# Substitutions in a minibinder against a Streptomyces FERM domain-containing protein

The target is a FERM domain-containing protein from Streptomyces, or possibly one domain of it.

Target sequence: MGVEPEFAGETRRTIDLVAVTGEDLKFSYDAVGQSVAVRWCTRSGKVVLNLFREGAILLRVQERDGETQLVVEFETRDTVGELRLKVFPEVSLTETSLFS

Starting binder sequence: SLEDIAKKLKEELGDNTDVDISIGDDGRLIIDITVDNPDGSTMKFEFEMEYDLNASEEELYEKVLSFVKTFFKSLIPNQ

Structure prediction before any mutation:
């Protein structure tokens, strides 16, 4: 179904990654609100992953050895973290965080 | 030159962008893009890709543009 609140907003931008992965993968960020969202669905429409994170300070896009990853760095008052989303050749997600 | 490629990329992305292209310590190509929003906020994006030393300048620009536009096209307000 169309646009979810995490993927709609005046300052929110959405990247449709279907062409890269062959699956329904959406990534969004809001530079003002410093947040990111990921929604990953199978071709049949089953939701595999639906996440939202705040404290995003940097978005990197890395291409290495035929793989493409989105890396988001997070920093809040109490945490420092990283979300690493591989989008090609297959979708996978790794997230780390450290409390201070 | 990388400066010429950055200039072409800036022209393609719009006047509200600043583009810097460099080579990292590991020899990879790093494209830094800063977008100035109308409300005074900025967005920073960094693209890192393999640097093919055998590619012509035209080939390199086409790869850089293709890579950036996959992710950046939907990030530009008037796209």
């Amino acid at each position: 179904m169309g646009v979810e609140p995490e993927f709609a907003g005046e300052t929110r931008r959405t990247i449709d990654l279907v062409a890269v992965t062959g699956e329904d993968l959406k990534f969004s960020y809001d530079a003002v609100g410093q947040s990111v969202a990921v929604r990953w669905c199978t071709r049949s429409g089953k939701v595999v992953l639906n996440l939202f994170r705040e404290g995003a300070i940097l978005l990197r896009v890395q291409e290495r050895d035929g793989e493409t990853q989105l890396v988001v760095e997070f920093e809040t008052r109490d945490t420092v973290g990283e979300l690493r989303l591989k989008v090609f050749p297959e979708v996978s997600l790794t997230e780390t965080s450290l409390f201070s | 030159s990388l400066e010429d490629i950055a200039k072409k990329l800036k022209e393609e992305l719009g006047d509200n962008t600043d583009v810097d292209i460099s080579i990292g310590d590991d020899g990879r190509l790093i494209i830094d893009i800063t977008v100035d929003n109308p409300d005074g906020s900025t967005m920073k994006f960094e693209f890192e890709m393999e640097y093919d030393l055998n590619a012509s300048e035209e080939e390199l620009y086409e790869k850089v543009l293709s890579f950036v536009k996959t992710f950046f096209k939907s990030l530009i307000p008037n796209q």

Every structure and effect described here comes from computational prediction, not measurement.

## S41D, F45Y and F71M

Modeling suggests that, with S41D, F45Y and F71M, the binder loses affinity relative to the starting design, which remains the template. In that design, F45 on strand 3 rests against target Y29 and L59, while F71 on helix 2 nestles among target L17, V61, T68 and L70. S41 only grazes target V32.

The variant cannot be placed reliably on the target. Disturbing two hydrophobic contacts is a plausible cause, but no single substitution can be blamed.

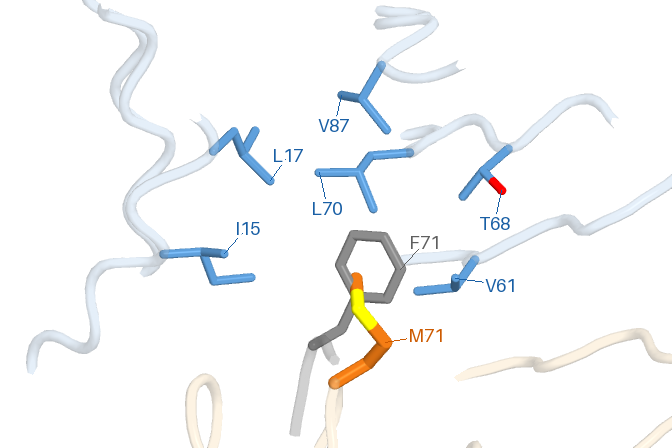
F71M among target L17, V61, T68 and L70, with the old side chain in gray, the new one in orange and target residues in blue. Dashes in these pictures mark polar contacts in a single prediction; the description keeps to bonds found in a majority of the models.

## R28Y, T70K and S74P

The binder bearing R28Y, T70K and S74P is predicted to stick to the target better than the template. On strand 2, R28 hydrogen-bonds to the target's E63 backbone but puts a positive charge beside target R64. Y28 lies against that arginine without repulsion and hydrogen-bonds to target D65.

On helix 2, K70 forms a salt bridge with target E63 where T70 has no stable partner, and P74 meets target I15 more fully than serine does. Any of these may help, and all three enter the new template.

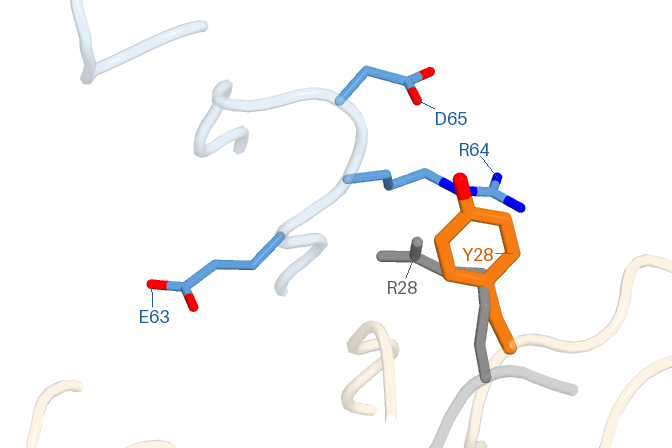
R28Y beside target E63, R64 and D65.

## F47V, E48R and P74I

For F47V, E48R and P74I, the prediction is a looser binder, so the template stays. E48 on strand 3 forms salt bridges with target R60 and R64. Arginine forfeits both, brings like charge near target R60 and loses a backbone hydrogen bond to target E63. The smaller V47 scarcely reaches target V61, and I74 meets target R13 and Y29 instead of I15. The charge reversal is a likely contributor, though it is not tested alone.

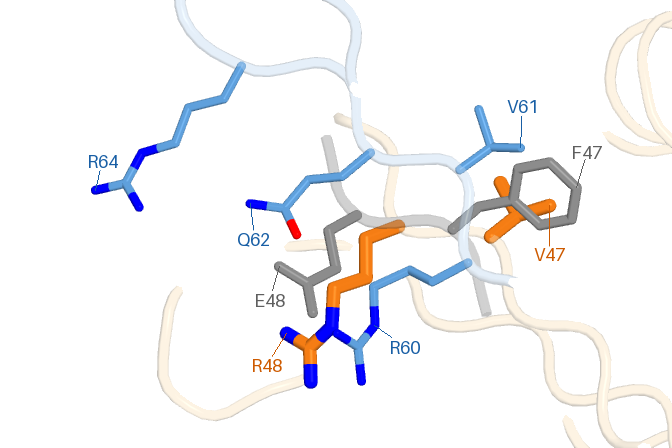
E48R and F47V with target R60, V61, Q62 and R64.

## F45T, F67Y and I76N

The computed expectation is that F45T, F67Y and I76N weaken binding, and they are dropped. T45 still touches target L59, with less nonpolar surface to offer. On helix 2, Y67 gains a hydrogen bond to target E63 but gives up the phenylalanine's contact with target V61. In the following loop, N76 loses a backbone hydrogen bond to target R13. The binder also shifts, making these effects hard to separate.

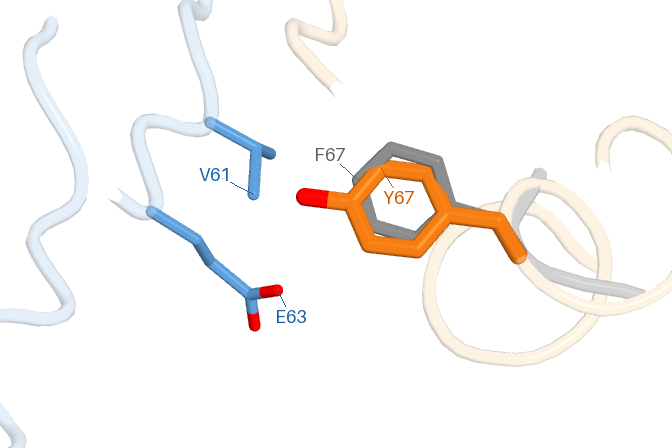
F67Y near target V61 and E63, with the old binder superimposed on the new pose.

## F45M, A55L and I76V

Modeling suggests that the binder retains its affinity with F45M, A55L and I76V. Flexible, nonpolar M45 keeps the contact with target L59 and adds target Y29. Loop position 55 has no lasting target contact as either residue, while V76 loses the backbone hydrogen bond to target R13. Small gains and losses may cancel, and the template is unchanged.

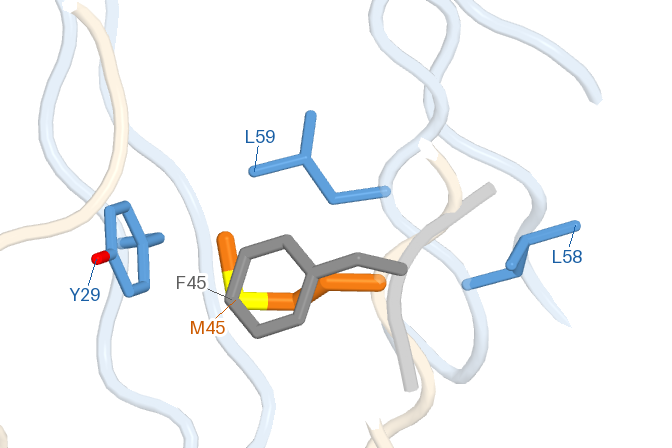
F45M beside target Y29, L58 and L59.

## F71K

The binder bearing F71K is predicted to hold the target far less well than the template, which is kept. The ring of F71 sits against target V61, T68 and L70. Lysine abandons those contacts for a salt bridge with target E63. Because this substitution stands alone, it suggests that an ion pair cannot repay the loss of a ring covering this largely hydrophobic patch.

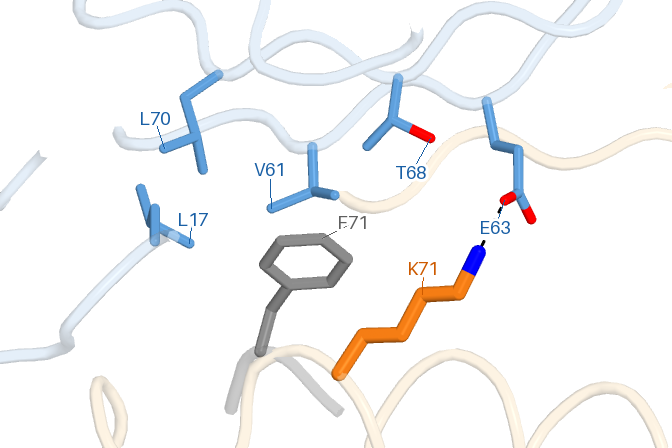
F71K with target L17, V61, E63, T68 and L70.

## E46Q

For E46Q, the predicted binding is on par with the template, and the substitution is not adopted. Either residue pairs strand 3 with target L59 and V61 through backbone hydrogen bonds and leans on target R60. Such bonds do not involve the side chain, which may explain why the negative charge is dispensable here.

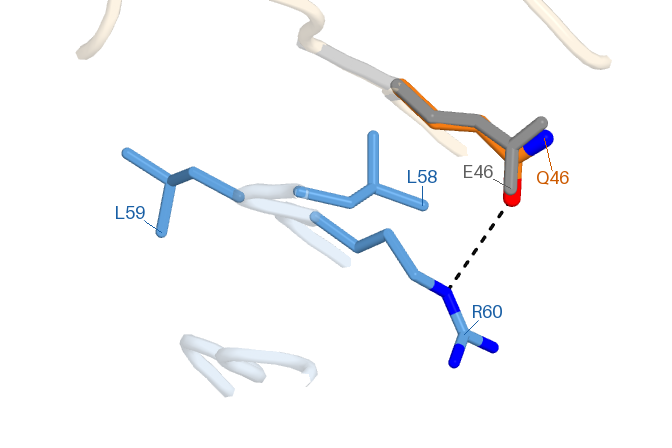
E46Q alongside target L58, L59 and R60.

## F45L, E46I and E48Y

Together, F45L, E46I and E48Y are expected to weaken binding greatly, so the template stands. L45 only brushes target L59, while I46 adds contact with target L58. Y48 stays against target Q62 but loses the glutamate's hydrogen bond to it, along with the salt bridges to target R60 and R64. The binder shifts, yet positions 46 and 48 keep their backbone pairing, suggesting that strand pairing needs support from suitable side chains.

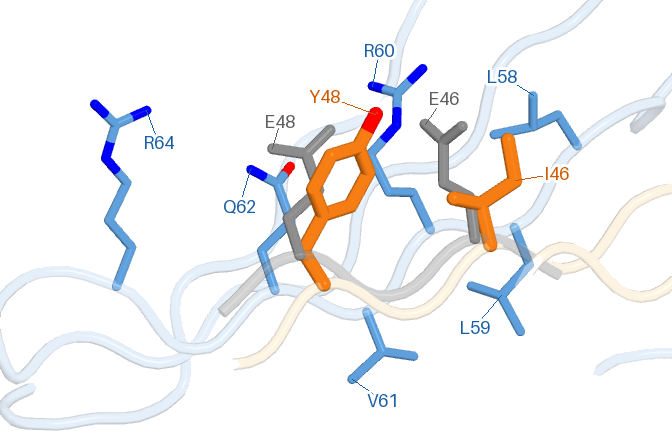
E48Y and E46I along target L58 to Q62 and R64.

## M49K

Modeling suggests that M49K costs the binder affinity, and it is set aside. M49 on strand 3 makes only glancing contact with target E63, whereas lysine forms a salt bridge with it. That apparent gain does not explain the result. One possibility is that a second lysine adds little when binder K70 already pairs with the same glutamate, while the methionine's nonpolar bulk is missed.

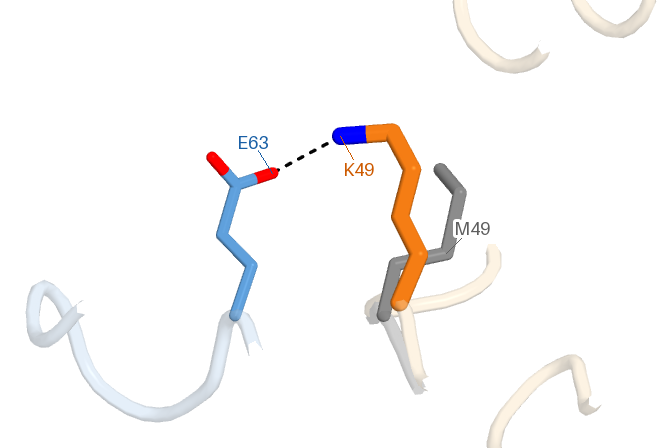
M49K next to target E63.

## F71Y

The binder bearing F71Y is predicted to grip the target better, and it becomes the template. Tyrosine keeps the ring against target V61 and L70 and touches target L17 in place of T68. Elsewhere, binder S41 settles against target A31 and V32, and binder E46 gains a salt bridge with target R60. Unlike lysine, tyrosine adds polarity while preserving the aromatic surface this patch appears to favor.

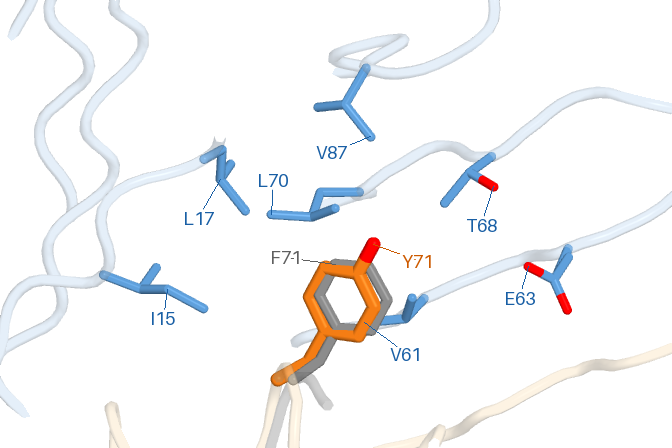
F71Y surrounded by target residues including L17, V61, T68 and L70.

## E46M and I76V

For E46M with I76V, the prediction is a tighter binder, and both are carried forward. M46 gives up the salt bridge with target R60 but still lies along that side chain and preserves the strand pairing. V76 makes a backbone hydrogen bond with target A8 instead of R13.

The binder shifts, pairing its K44 backbone with target I57 and bringing its F45 against target Y29 and A31. The benefit may come from this reseating as much as from either side chain.

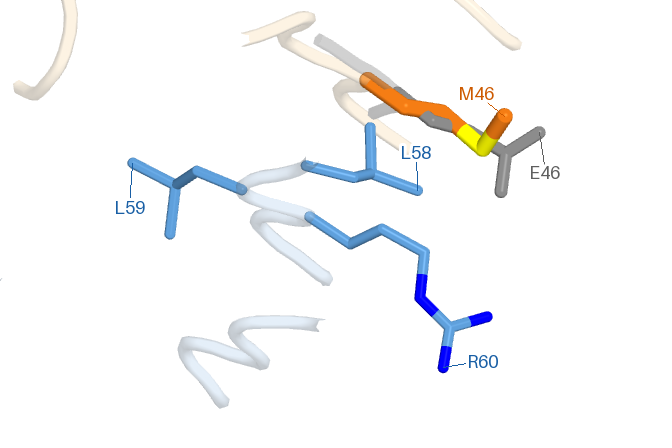
E46M alongside target L58, L59 and R60.

## F45M, E50N and K73Y

The computed expectation is that F45M, E50N and K73Y strengthen binding, making this variant the template. Loop residue N50 keeps a hydrogen bond to the target's D65 backbone, removes a negative charge near that aspartate and adds contact with target R64.

The other two positions lose contacts as the binder shifts. M45 only skims target L58 and L59, where F45 meets target Y29, A31 and L59. Y73 keeps a backbone bond to target R13 but releases target T14, I15 and Y29. Relief of repulsion may help, though the contacts explain the gain only partly.

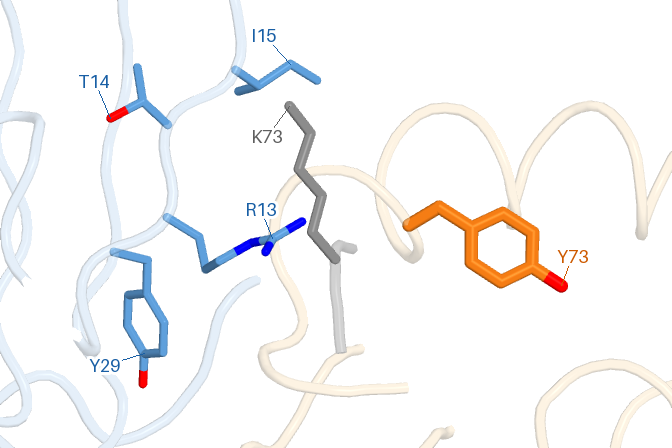
K73Y near target R13, T14, I15 and Y29.

## F67Y, Y71A and L75A

Modeling suggests a large loss of affinity with F67Y, Y71A and L75A, and none is kept. In the template, these helix 2 residues form a nonpolar face: F67 covers target V61 and E63, Y71 target I15 and V61, and L75 target I15 and F27. The variant has no dependable bound arrangement to inspect, but two alanines probably strip away much of that face.

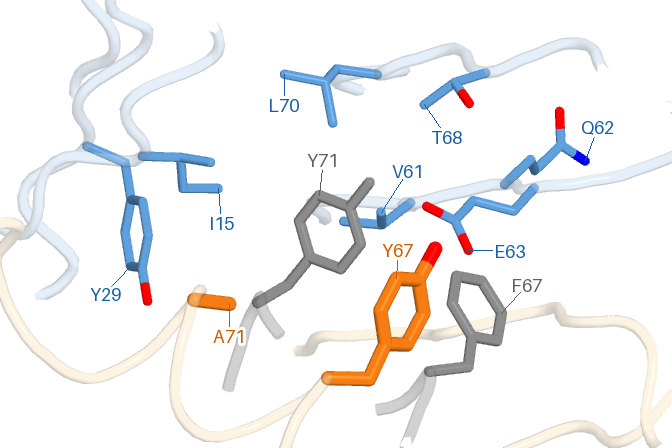
Y71A and F67Y with target residues including I15, V61 and E63.

## M46E, A55L and F67L

The binder bearing M46E, A55L and F67L is predicted to stick far worse than the template, which stays. E46 preserves the backbone pairing and the contact with target R60, and L55 still finds no steady partner. L67 touches target E63 but no longer V61. Binder E48 also loses its salt bridge to target R60. With three substitutions at once, the contacts do not identify the source of so large a drop.

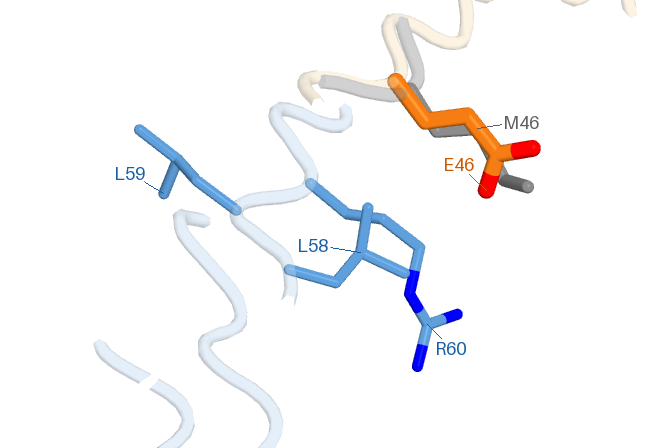
M46E alongside target L58, L59 and R60.

## F67L

For F67L alone, predicted binding is about level with the template, so F67 is retained. Leucine again loses target V61 while staying against target E63, so the ring seems dispensable. This helps interpret the previous variant: its loss probably involves M46E, A55L or an interaction among the substitutions, rather than F67L by itself.

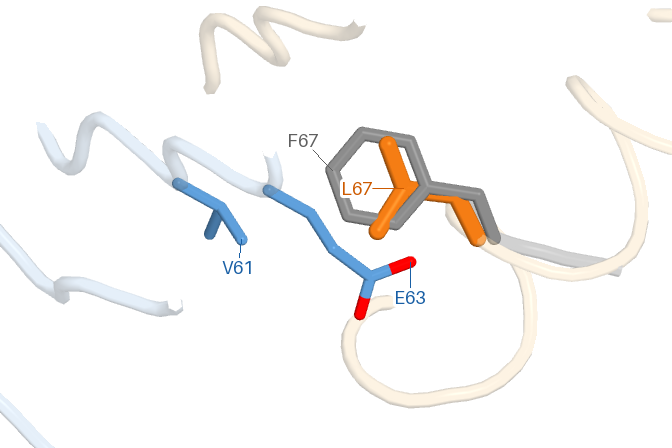
F67L near target V61 and E63.

## F47L

F47L is expected to weaken binding and is not adopted. Both side chains reach from strand 3 to target V61, and the only contact lost is between binder S41 and target A31. This leaves the result largely unexplained. The larger, flat phenylalanine may fill the space better or support the binder's own fold.

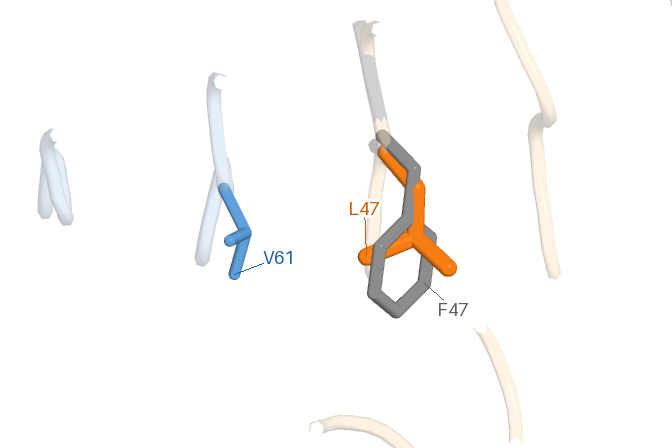
F47L against target V61.

## F47Y, N50D and L75F

Modeling suggests that affinity falls sharply with F47Y, N50D and L75F, leaving the template in place. Y47 still meets target V61 but brings a hydroxyl to a nonpolar contact. D50 adds a backbone bond with target E63 yet restores negative charge beside target D65. F75 extends beyond target I15 and F27 to Y29 and L59. Repulsion, a poorly accommodated hydroxyl or crowding may outweigh the added contacts.

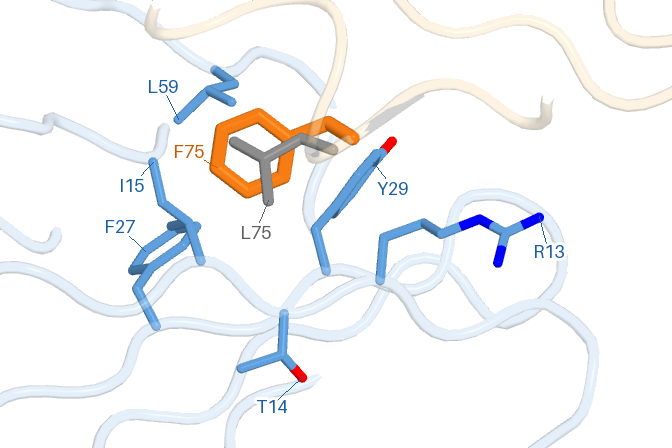
L75F among target residues including I15, F27, Y29 and L59.

## K44F, K70I and V76D

The binder bearing K44F, K70I and V76D is predicted to hold on much more weakly than the template and is discarded. On strand 3, F44 loses the lysine's backbone pairing with target L59. I70 cannot form the salt bridge with target E63 and merely grazes target I15, while D76 loses a faint contact with target R13. The two new hydrophobic side chains apparently find too little surface to replace the lost polar bonds.

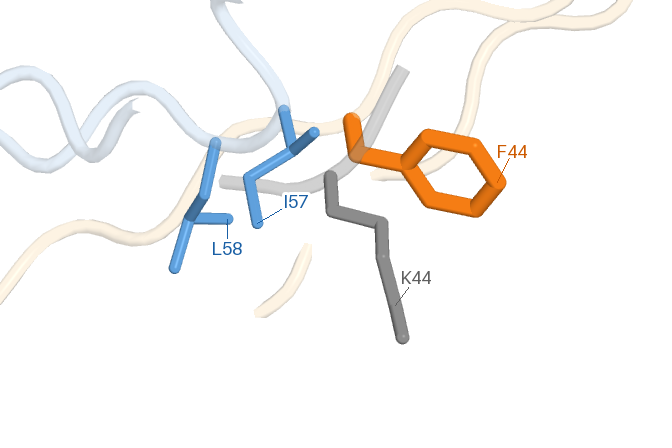
K44F beside target I57 and L58.

## Y28L, P74D and L75R

For Y28L, P74D and L75R, the prediction is a far looser binder, and the template is kept. L28 stays against target R64 but cannot supply the tyrosine's hydrogen bond to target D65. D74 loses the proline's contacts with target R13 and I15. R75 leaves target I15 and F27 and puts positive charge near target R13. Charging this nonpolar end of helix 2 plausibly contributes to the loss.

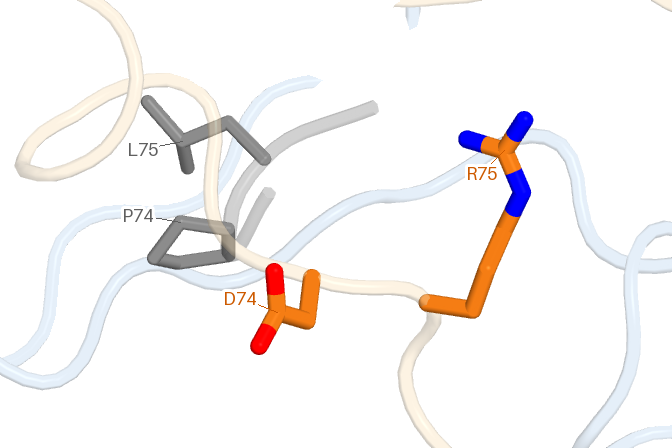
L75R and P74D, with the old binder superimposed on the new pose and no target residue near enough to draw.

## The final design and what the target favors

The best design overall is the template established by F45M, E50N and K73Y, which also carries R28Y, E46M, T70K, F71Y, S74P and I76V. It is predicted to bind far better than the starting design, with a confidently modeled interface.

Final binder sequence: SLEDIAKKLKEELGDNTDVDISIGDDGYLIIDITVDNPDGSTMKMMFEMNYDLNASEEELYEKVLSFVKKYFYPLVPNQ

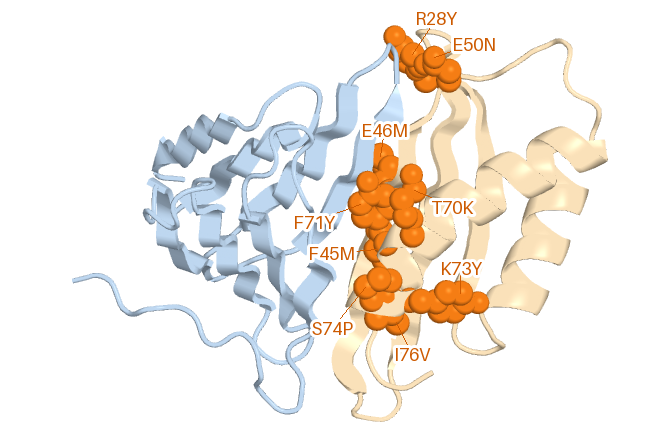
The whole final complex, with the target in pale blue, the binder in pale orange and side chains that differ from the start as orange spheres.

The predictions favor a binder whose strand 3 pairs its backbone with target L59, V61 and E63 through positions 44, 46 and 48. Position 46 needs no charge and accommodates methionine, while position 47 prefers phenylalanine to leucine. Glutamate at 48 appears well matched to target R60 and R64.

On helix 2, they favor an aromatic residue at 71 over target V61, with tyrosine the best of those tried. Position 67 accepts phenylalanine or leucine. Combined substitutions give less direct support to lysine at 70 opposite target E63, proline and leucine at 74 and 75 against target I15, and neutral, hydrogen-bonding residues at 28 and 50 beside target R64 and D65.

The predictions argue against charging or sharply trimming the helix's nonpolar face, and against placing like charges near target R13, R60, R64 or D65. They also caution against adding a salt bridge for its own sake: lysine at either 49 or 71 reaches target E63, yet each lowers predicted affinity.